A nanobody on a bacterial RidA family protein: how single side chains shape a predicted interface

The target is a bacterial protein of the RidA family, whose members are best known for clearing reactive enamine and imine intermediates from metabolism. The binder is a nanobody, a single antibody domain that reaches its target mostly through three variable loops, CDR1, CDR2 and CDR3. Both the structures and the verdicts on binding described here come from computation, not from laboratory measurement. Residues are numbered sequentially along each chain as shown, not by an antibody numbering scheme.

Target sequence: MSKAVIDTASATVYISGQVDWDMNHQVSCHTVEGQLKKVLTNLTTVLDAAGSSIENLLNLRIYVRGELGEFMGDIAPILVQYLGESRPALTGIGVASLASKEILVEIEATAALK
Starting nanobody: QVQLQESGGGLVQAGGSLRLSCAGSGRLNDNMVIAWFRQAPGKEREFVSSIGSGTDKTVYRDSVKGRFTIARDNAANAVYLQMNSLKPEDTAVYYCAAFSIEIFQMYWGQGTQVTVSS

The nanobody sits over a helical stretch of the target that includes Met72, Asp74, Ala76, Pro77, Val80 and Gln81, and it reaches the neighboring loop at Gly84 and Glu85 and the strand residues Leu90 to Gly92. The middle of this surface is greasy, and acidic residues lie around it. In the starting model, the binder's Val33 in CDR1 and Phe99, Ile101, Phe104 and Met106 in CDR3 cover the greasy part. Phe37, Phe47 and Trp108 add framework contacts near Val80, Gln81 and Gly84. Two charged pairs complete the picture: binder Arg45 with target Glu85, and binder Lys57 in CDR2 with target Asp74. This design is the first baseline. Each mutant below is compared with the baseline of its moment, and it replaces that baseline only if it is predicted to bind better.

1. The mutant A35Y, a replacement at the end of CDR1, is predicted to impair binding. In the baseline, the binder's Ala35 makes only a marginal contact with target Val80. With Tyr35, the model no longer settles on a trustworthy placement of the nanobody, so there are no new contacts to read. A likely reason is size: tyrosine is far bulkier than alanine, and this spot next to the target's helix may not have room for it. The baseline remains the starting design.

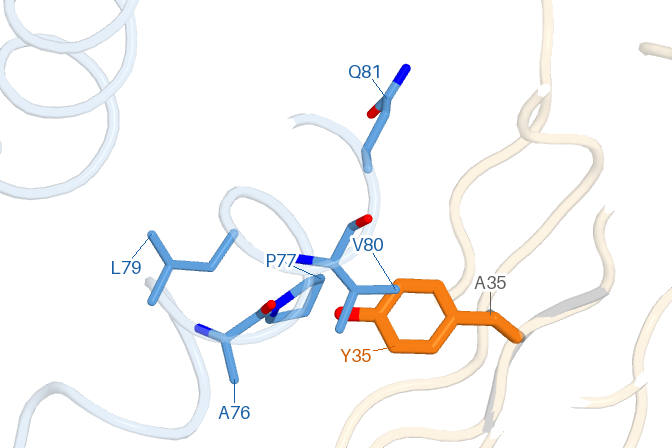
A35Y laid onto the earlier design's pose, with the old side chain in gray, the new one in orange and target residues Ala76, Pro77, Leu79, Val80 and Gln81 in blue. The close-ups each come from a single predicted structure, whose polar contacts are dashed; the description keeps to bonds found in a majority of the models.

2. The mutant F104L, in CDR3, ranks lower than the baseline. Phe104 on the binder lies against target residues Met72, Leu90, Thr91 and Gly92, bridging the helix and the strand. Leucine is also greasy but is smaller and lacks the aromatic ring, and with it the predicted placement becomes unreliable. Lost contact area may be the cause, though without a dependable model this is only an inference. Phe104 stays in the baseline.

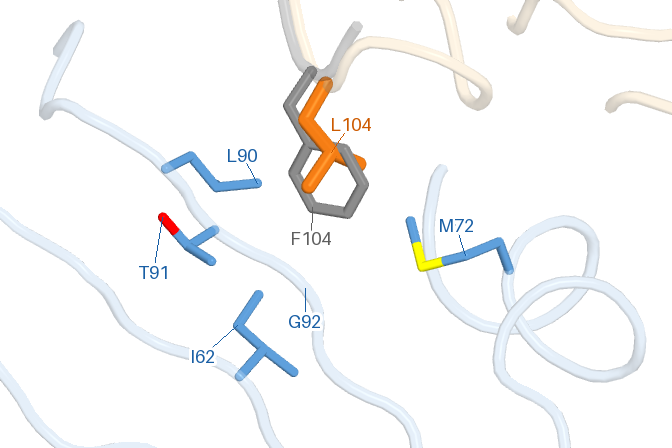
F104L in close-up, with target residues Ile62, Met72, Leu90, Thr91 and Gly92.

3. The mutant F104M, again in CDR3, is predicted to improve binding. The binder's Met104 keeps the contacts with target Met72 and Leu90 but gives up those with Thr91 and Gly92. The gain therefore does not come from touching more of the target. Methionine is greasy like phenylalanine but more flexible, which may let it suit the Met72 and Leu90 surface better. F104M is carried forward, and the baseline now has Met104.

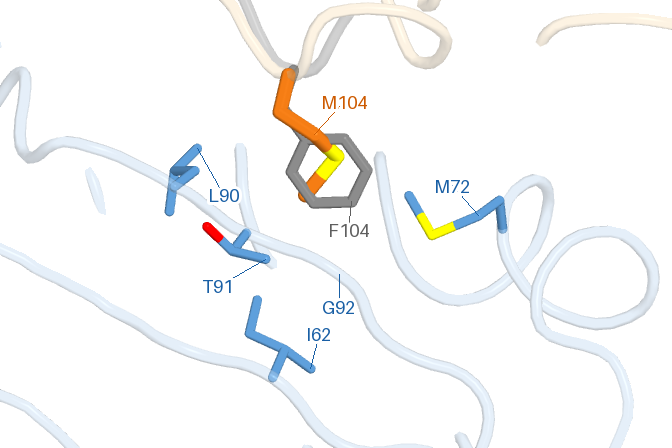
F104M in close-up, with target residues Ile62, Met72, Leu90, Thr91 and Gly92.

4. The mutant I101M, in the middle of CDR3, is computed to be unfavorable. Ile101 on the binder rests against target Met72 and Ala76. Once methionine takes its place, the model gives no dependable pose. Both side chains are greasy and similar in size, so simple chemistry does not account for the drop, and the contacts offer no explanation. Ile101 stays.

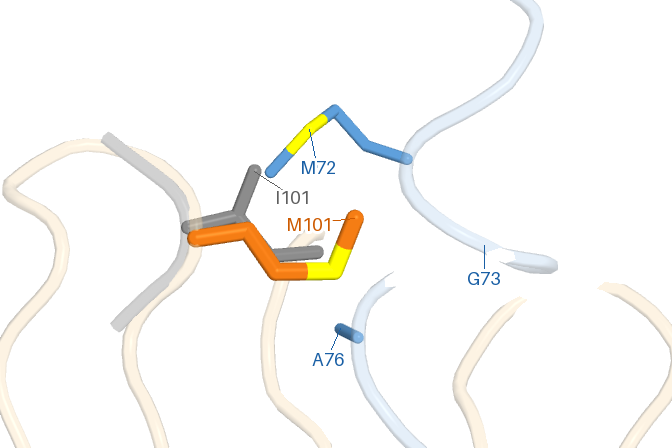
I101M in close-up, with target residues Met72, Gly73 and Ala76.

5. The mutant V33L, in CDR1, leaves predicted binding about where it was. Val33 on the binder touches target Ala76, Pro77 and Val80, and Leu33 touches the same three residues. The replacement exchanges one greasy side chain for a slightly larger one on a greasy patch, which fits the lack of change. Because the mutant does not outrank the baseline, Val33 is retained.

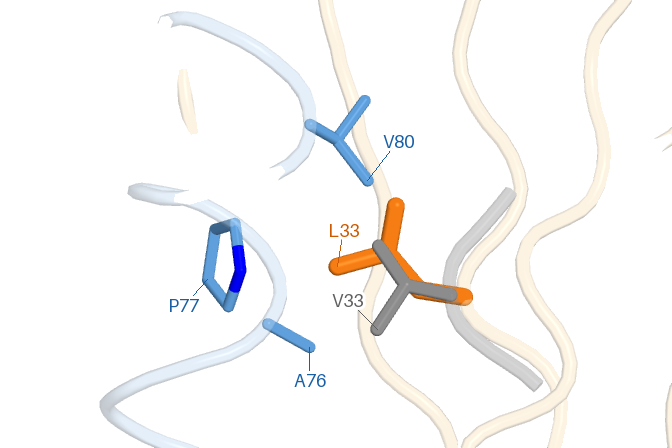
V33L in close-up, with target residues Ala76, Pro77 and Val80.

6. The mutant M32Y + V33L + E102R, with two replacements in CDR1 and one in CDR3, is predicted to boost binding. Leu33 holds the same contacts with target Ala76, Pro77 and Val80 that Val33 had. Neither position 32 nor position 102 has a steady contact with the target before or after. Elsewhere, the binder's Met104 shifts, gaining target Thr91 and Gly92 and losing Met72. V33L alone changed little, which points toward M32Y, E102R or the combination, but no mutant separates them. One possible contribution is charge, since E102R exchanges a negative side chain for a positive one near a target surface with several acidic residues. All three replacements enter the baseline.

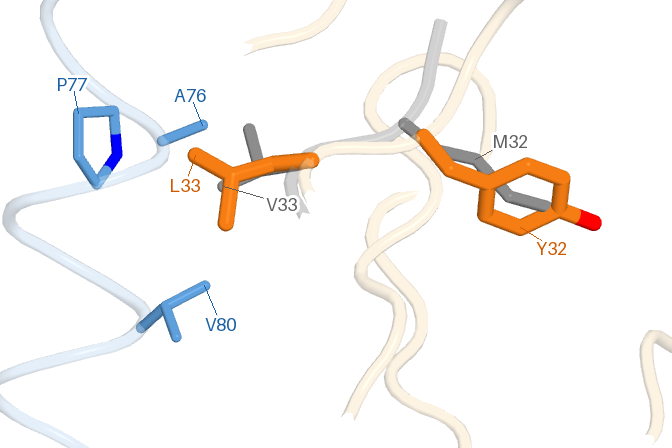
V33L and M32Y in close-up, with target residues Ala76, Pro77 and Val80.

7. The mutant L33P + S50R + M104F, spread over CDR1, CDR2 and CDR3, is predicted to diminish binding by a wide margin. In the baseline, Leu33 covers target Ala76, Pro77 and Val80, Ser50 makes a slight contact with Pro77, and Met104 lies on Leu90, Thr91 and Gly92. The triple mutant has no pose the model can stand behind. Proline is rigid and could disturb the CDR1 loop, while arginine brings bulk and charge to a small polar position. Which replacement does the damage cannot be told, and the baseline is unchanged.

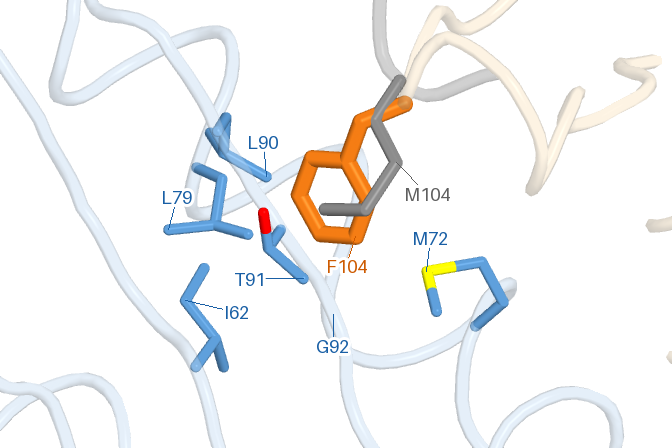
M104F in close-up, with target residues Ile62, Met72, Leu79, Leu90, Thr91 and Gly92.

8. The mutant K57R + I101F + M106I, one replacement in CDR2 and two in CDR3, ranks far lower than the baseline. It alters three working contacts at once: Lys57 with target Asp74, Ile101 with Met72 and Ala76, and Met106 with Val80. No reliable placement results. K57R keeps the positive charge and the other two remain greasy, so the general character of each side chain is preserved. That suggests shape and size matter here, but the blame cannot be assigned to any one position. None of the three is kept.

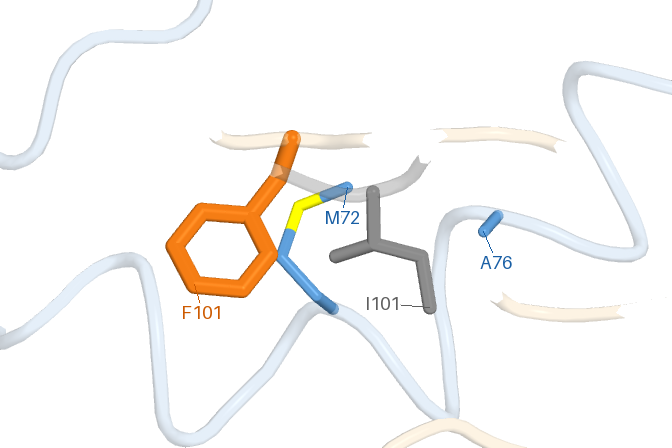
I101F in close-up, with target residues Met72 and Ala76.

9. The mutant L33V, in CDR1, is computed to be unfavorable. Leu33 on the binder covers target Ala76, Pro77 and Val80, and with valine the model loses its confident placement. Valine and leucine were nearly interchangeable in the earlier baseline, but that one had Met32 and Glu102, where this one has Tyr32 and Arg102. The preference at position 33 thus appears to depend on its surroundings, with the larger leucine now favored. Leu33 stays.

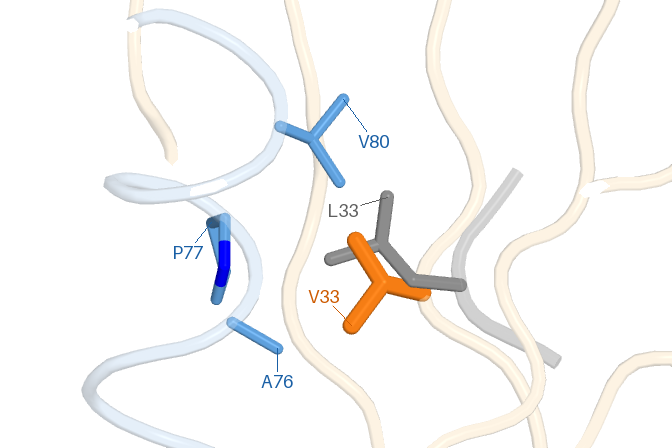
L33V in close-up, with target residues Ala76, Pro77 and Val80.

10. The mutant I101M, in CDR3, is predicted to bind about as well as the baseline. Met101 rests against target Met72 and Ala76, just as Ile101 does. The same replacement ranked lower on the earlier baseline, so its effect also varies with the rest of the nanobody. Here one greasy side chain appears to substitute adequately for another. With no gain, Ile101 remains.

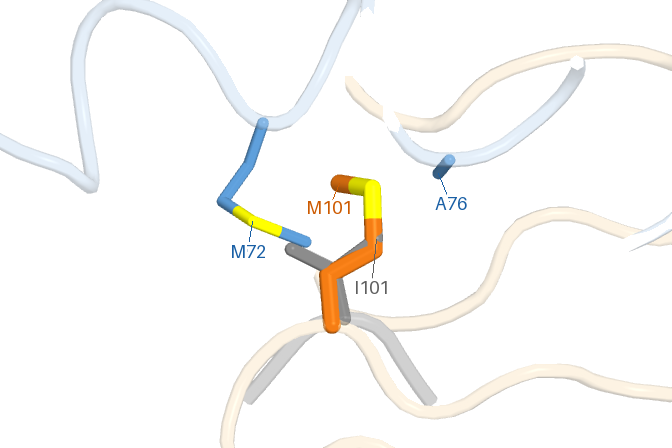
I101M in close-up, with target residues Met72 and Ala76.

11. The mutant S53L, in CDR2, is predicted to improve binding by a large margin. Position 53 has no steady contact with the target, either as serine or as leucine. The only listed change is a loss: the binder's Trp108 no longer rests on target Gly84. The contacts therefore do not explain the size of this gain, and any effect is presumably indirect. S53L joins the baseline.

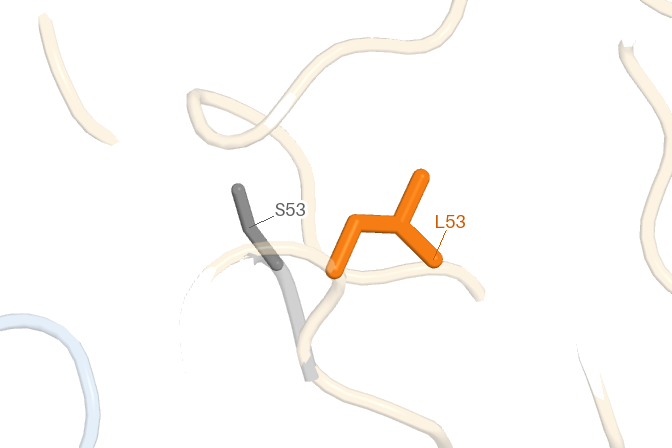
S53L in close-up, where no target residue is near enough to be drawn.

12. The mutant I101G, in CDR3, is expected to bind far less well than the baseline. Ile101 on the binder lies over target Met72 and Ala76, and glycine has no side chain with which to cover them. The model also loses its dependable pose. The likely cause is the missing greasy surface, perhaps along with the extra flexibility glycine gives a loop. Ile101 stays in place.

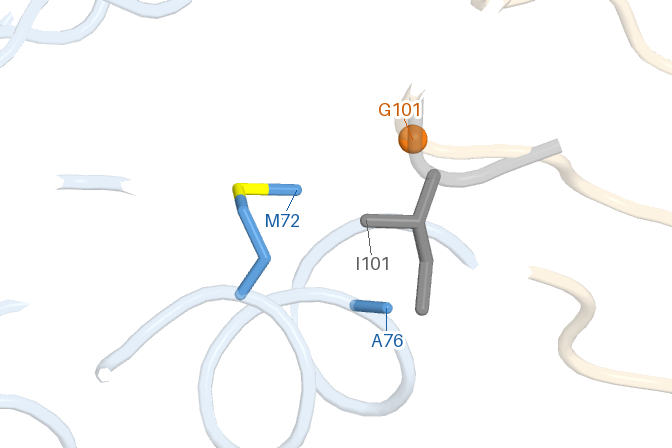
I101G laid onto the earlier design's pose, with target residues Met72 and Ala76.

13. The mutant M104L, in CDR3, is predicted to leave binding essentially level. Met104 touches target Leu90, Thr91 and Gly92, whereas Leu104 touches Met72, Leu90 and Thr91. The binder's Trp108 gains Gly84 and Glu85, while Ile101 loses Ala76. One greasy side chain takes over from another and the contacts are redistributed, with little net effect. Met104 is retained.

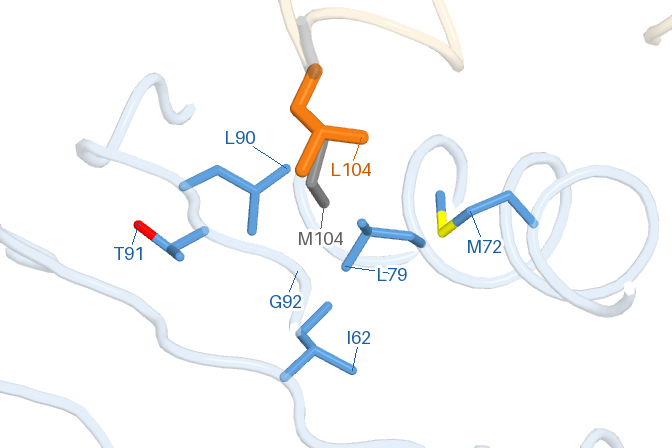
M104L in close-up, with target residues Ile62, Met72, Leu79, Leu90, Thr91 and Gly92.

14. The mutant T55L, in CDR2, is predicted to impair binding severely. Thr55 on the binder only grazes target Gly73, and Leu55 has no steady contact at all. Trp108 meanwhile gains Gly84 and Glu85, which does not rescue the mutant. Losing so slight a contact seems too small a change to explain so large a drop, and the rest of the model does not supply a reason. Thr55 stays.

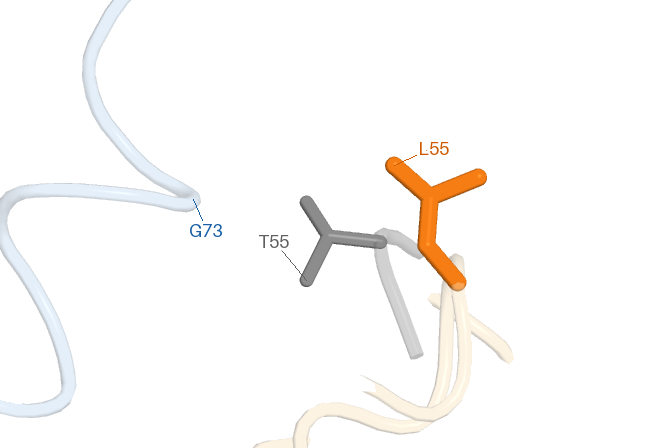
T55L in close-up, with target residue Gly73.

15. The mutant F99H, in CDR3, ranks far lower than the baseline. Phe99 on the binder spans target Ala76, Val80 and Leu90, all of them greasy. Histidine is also aromatic but smaller and much more polar, and with it the model finds no trustworthy placement. A polar ring is probably a poor match for this patch. Phe99 is kept.

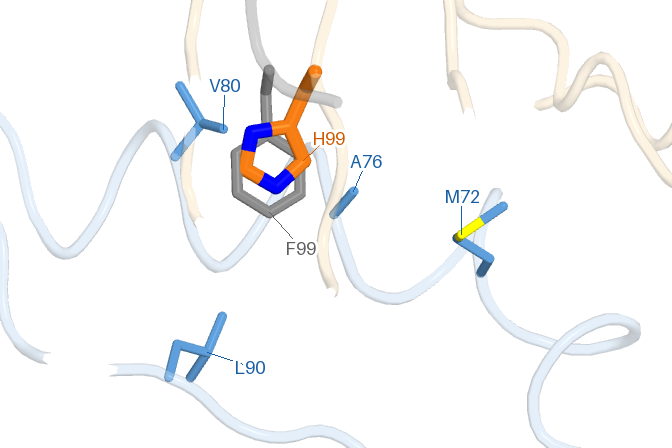
F99H in close-up, with target residues Met72, Ala76, Val80 and Leu90.

16. The mutant I101M + I103R, both in CDR3, is computed to be favorable. Met101 keeps the contacts with target Met72 and Ala76, and position 103 has no steady contact before or after. Met104 gives up Thr91 and Gly92. I101M alone made little difference on the preceding baseline, so I103R may matter more, but it was never tried by itself. Its added positive charge could suit the acidic surroundings. Both replacements are carried forward.

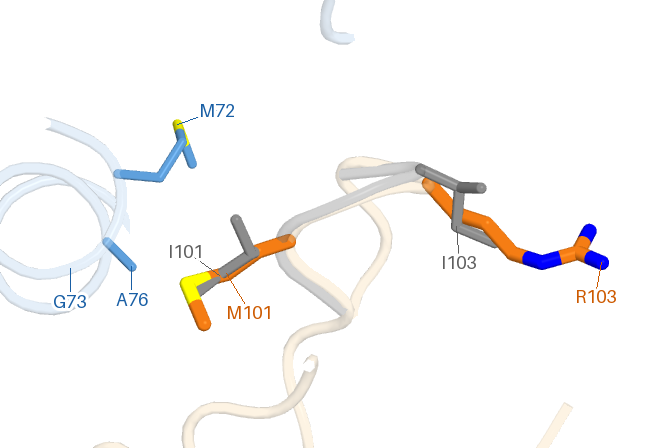
I101M and I103R in close-up, with target residues Met72, Gly73 and Ala76.

This last mutant is the overall best of the series, and it is predicted to bind far better than the starting design. It carries M32Y, V33L, S53L, I101M, E102R, I103R and F104M.

Final nanobody: QVQLQESGGGLVQAGGSLRLSCAGSGRLNDNYLIAWFRQAPGKEREFVSSIGLGTDKTVYRDSVKGRFTIARDNAANAVYLQMNSLKPEDTAVYYCAAFSMRRMQMYWGQGTQVTVSS

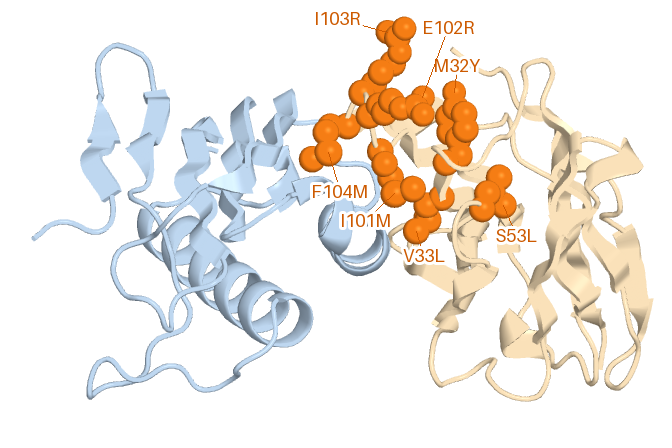
The whole final complex, with the target in pale blue, the binder in pale orange and the side chains that differ from the start as orange spheres.

What this target wants, according to the predictions, is a greasy center held in place by positive charge. On the binder, position 99 favors phenylalanine over the target's Ala76, Val80 and Leu90, and polar histidine is strongly disfavored. Position 101 needs a greasy side chain over Met72 and Ala76. Isoleucine and methionine can both serve, depending on the background, but glycine cannot. Position 104 favors methionine against Met72 and Leu90; leucine matches it only in the later background. Position 33 wants leucine or valine over Ala76, Pro77 and Val80, with leucine the safer choice once the neighboring changes are present.

Charge frames this center. In the final model, Lys57 pairs with target Glu33 and Asp74, and Arg45 pairs with Glu85, so keeping both is sensible, although Arg45 was never varied and Lys57 was changed only alongside other residues. Met106 touches Val80, and its backbone hydrogen-bonds to Arg87. The arginines at 102 and 103 arrived in favorable combinations, so their individual value is unproven. Binder Glu44 lies near target Glu55, a like-charge pairing that remains untested.

The predictions also advise against a bulky tyrosine at position 35 and leucine at position 55. Leucine at 53 is strongly favored without touching the target, a reminder that contacts alone do not account for every result. Trp108 teaches the same lesson: its extra contacts appeared in mutants that were no better, or much worse.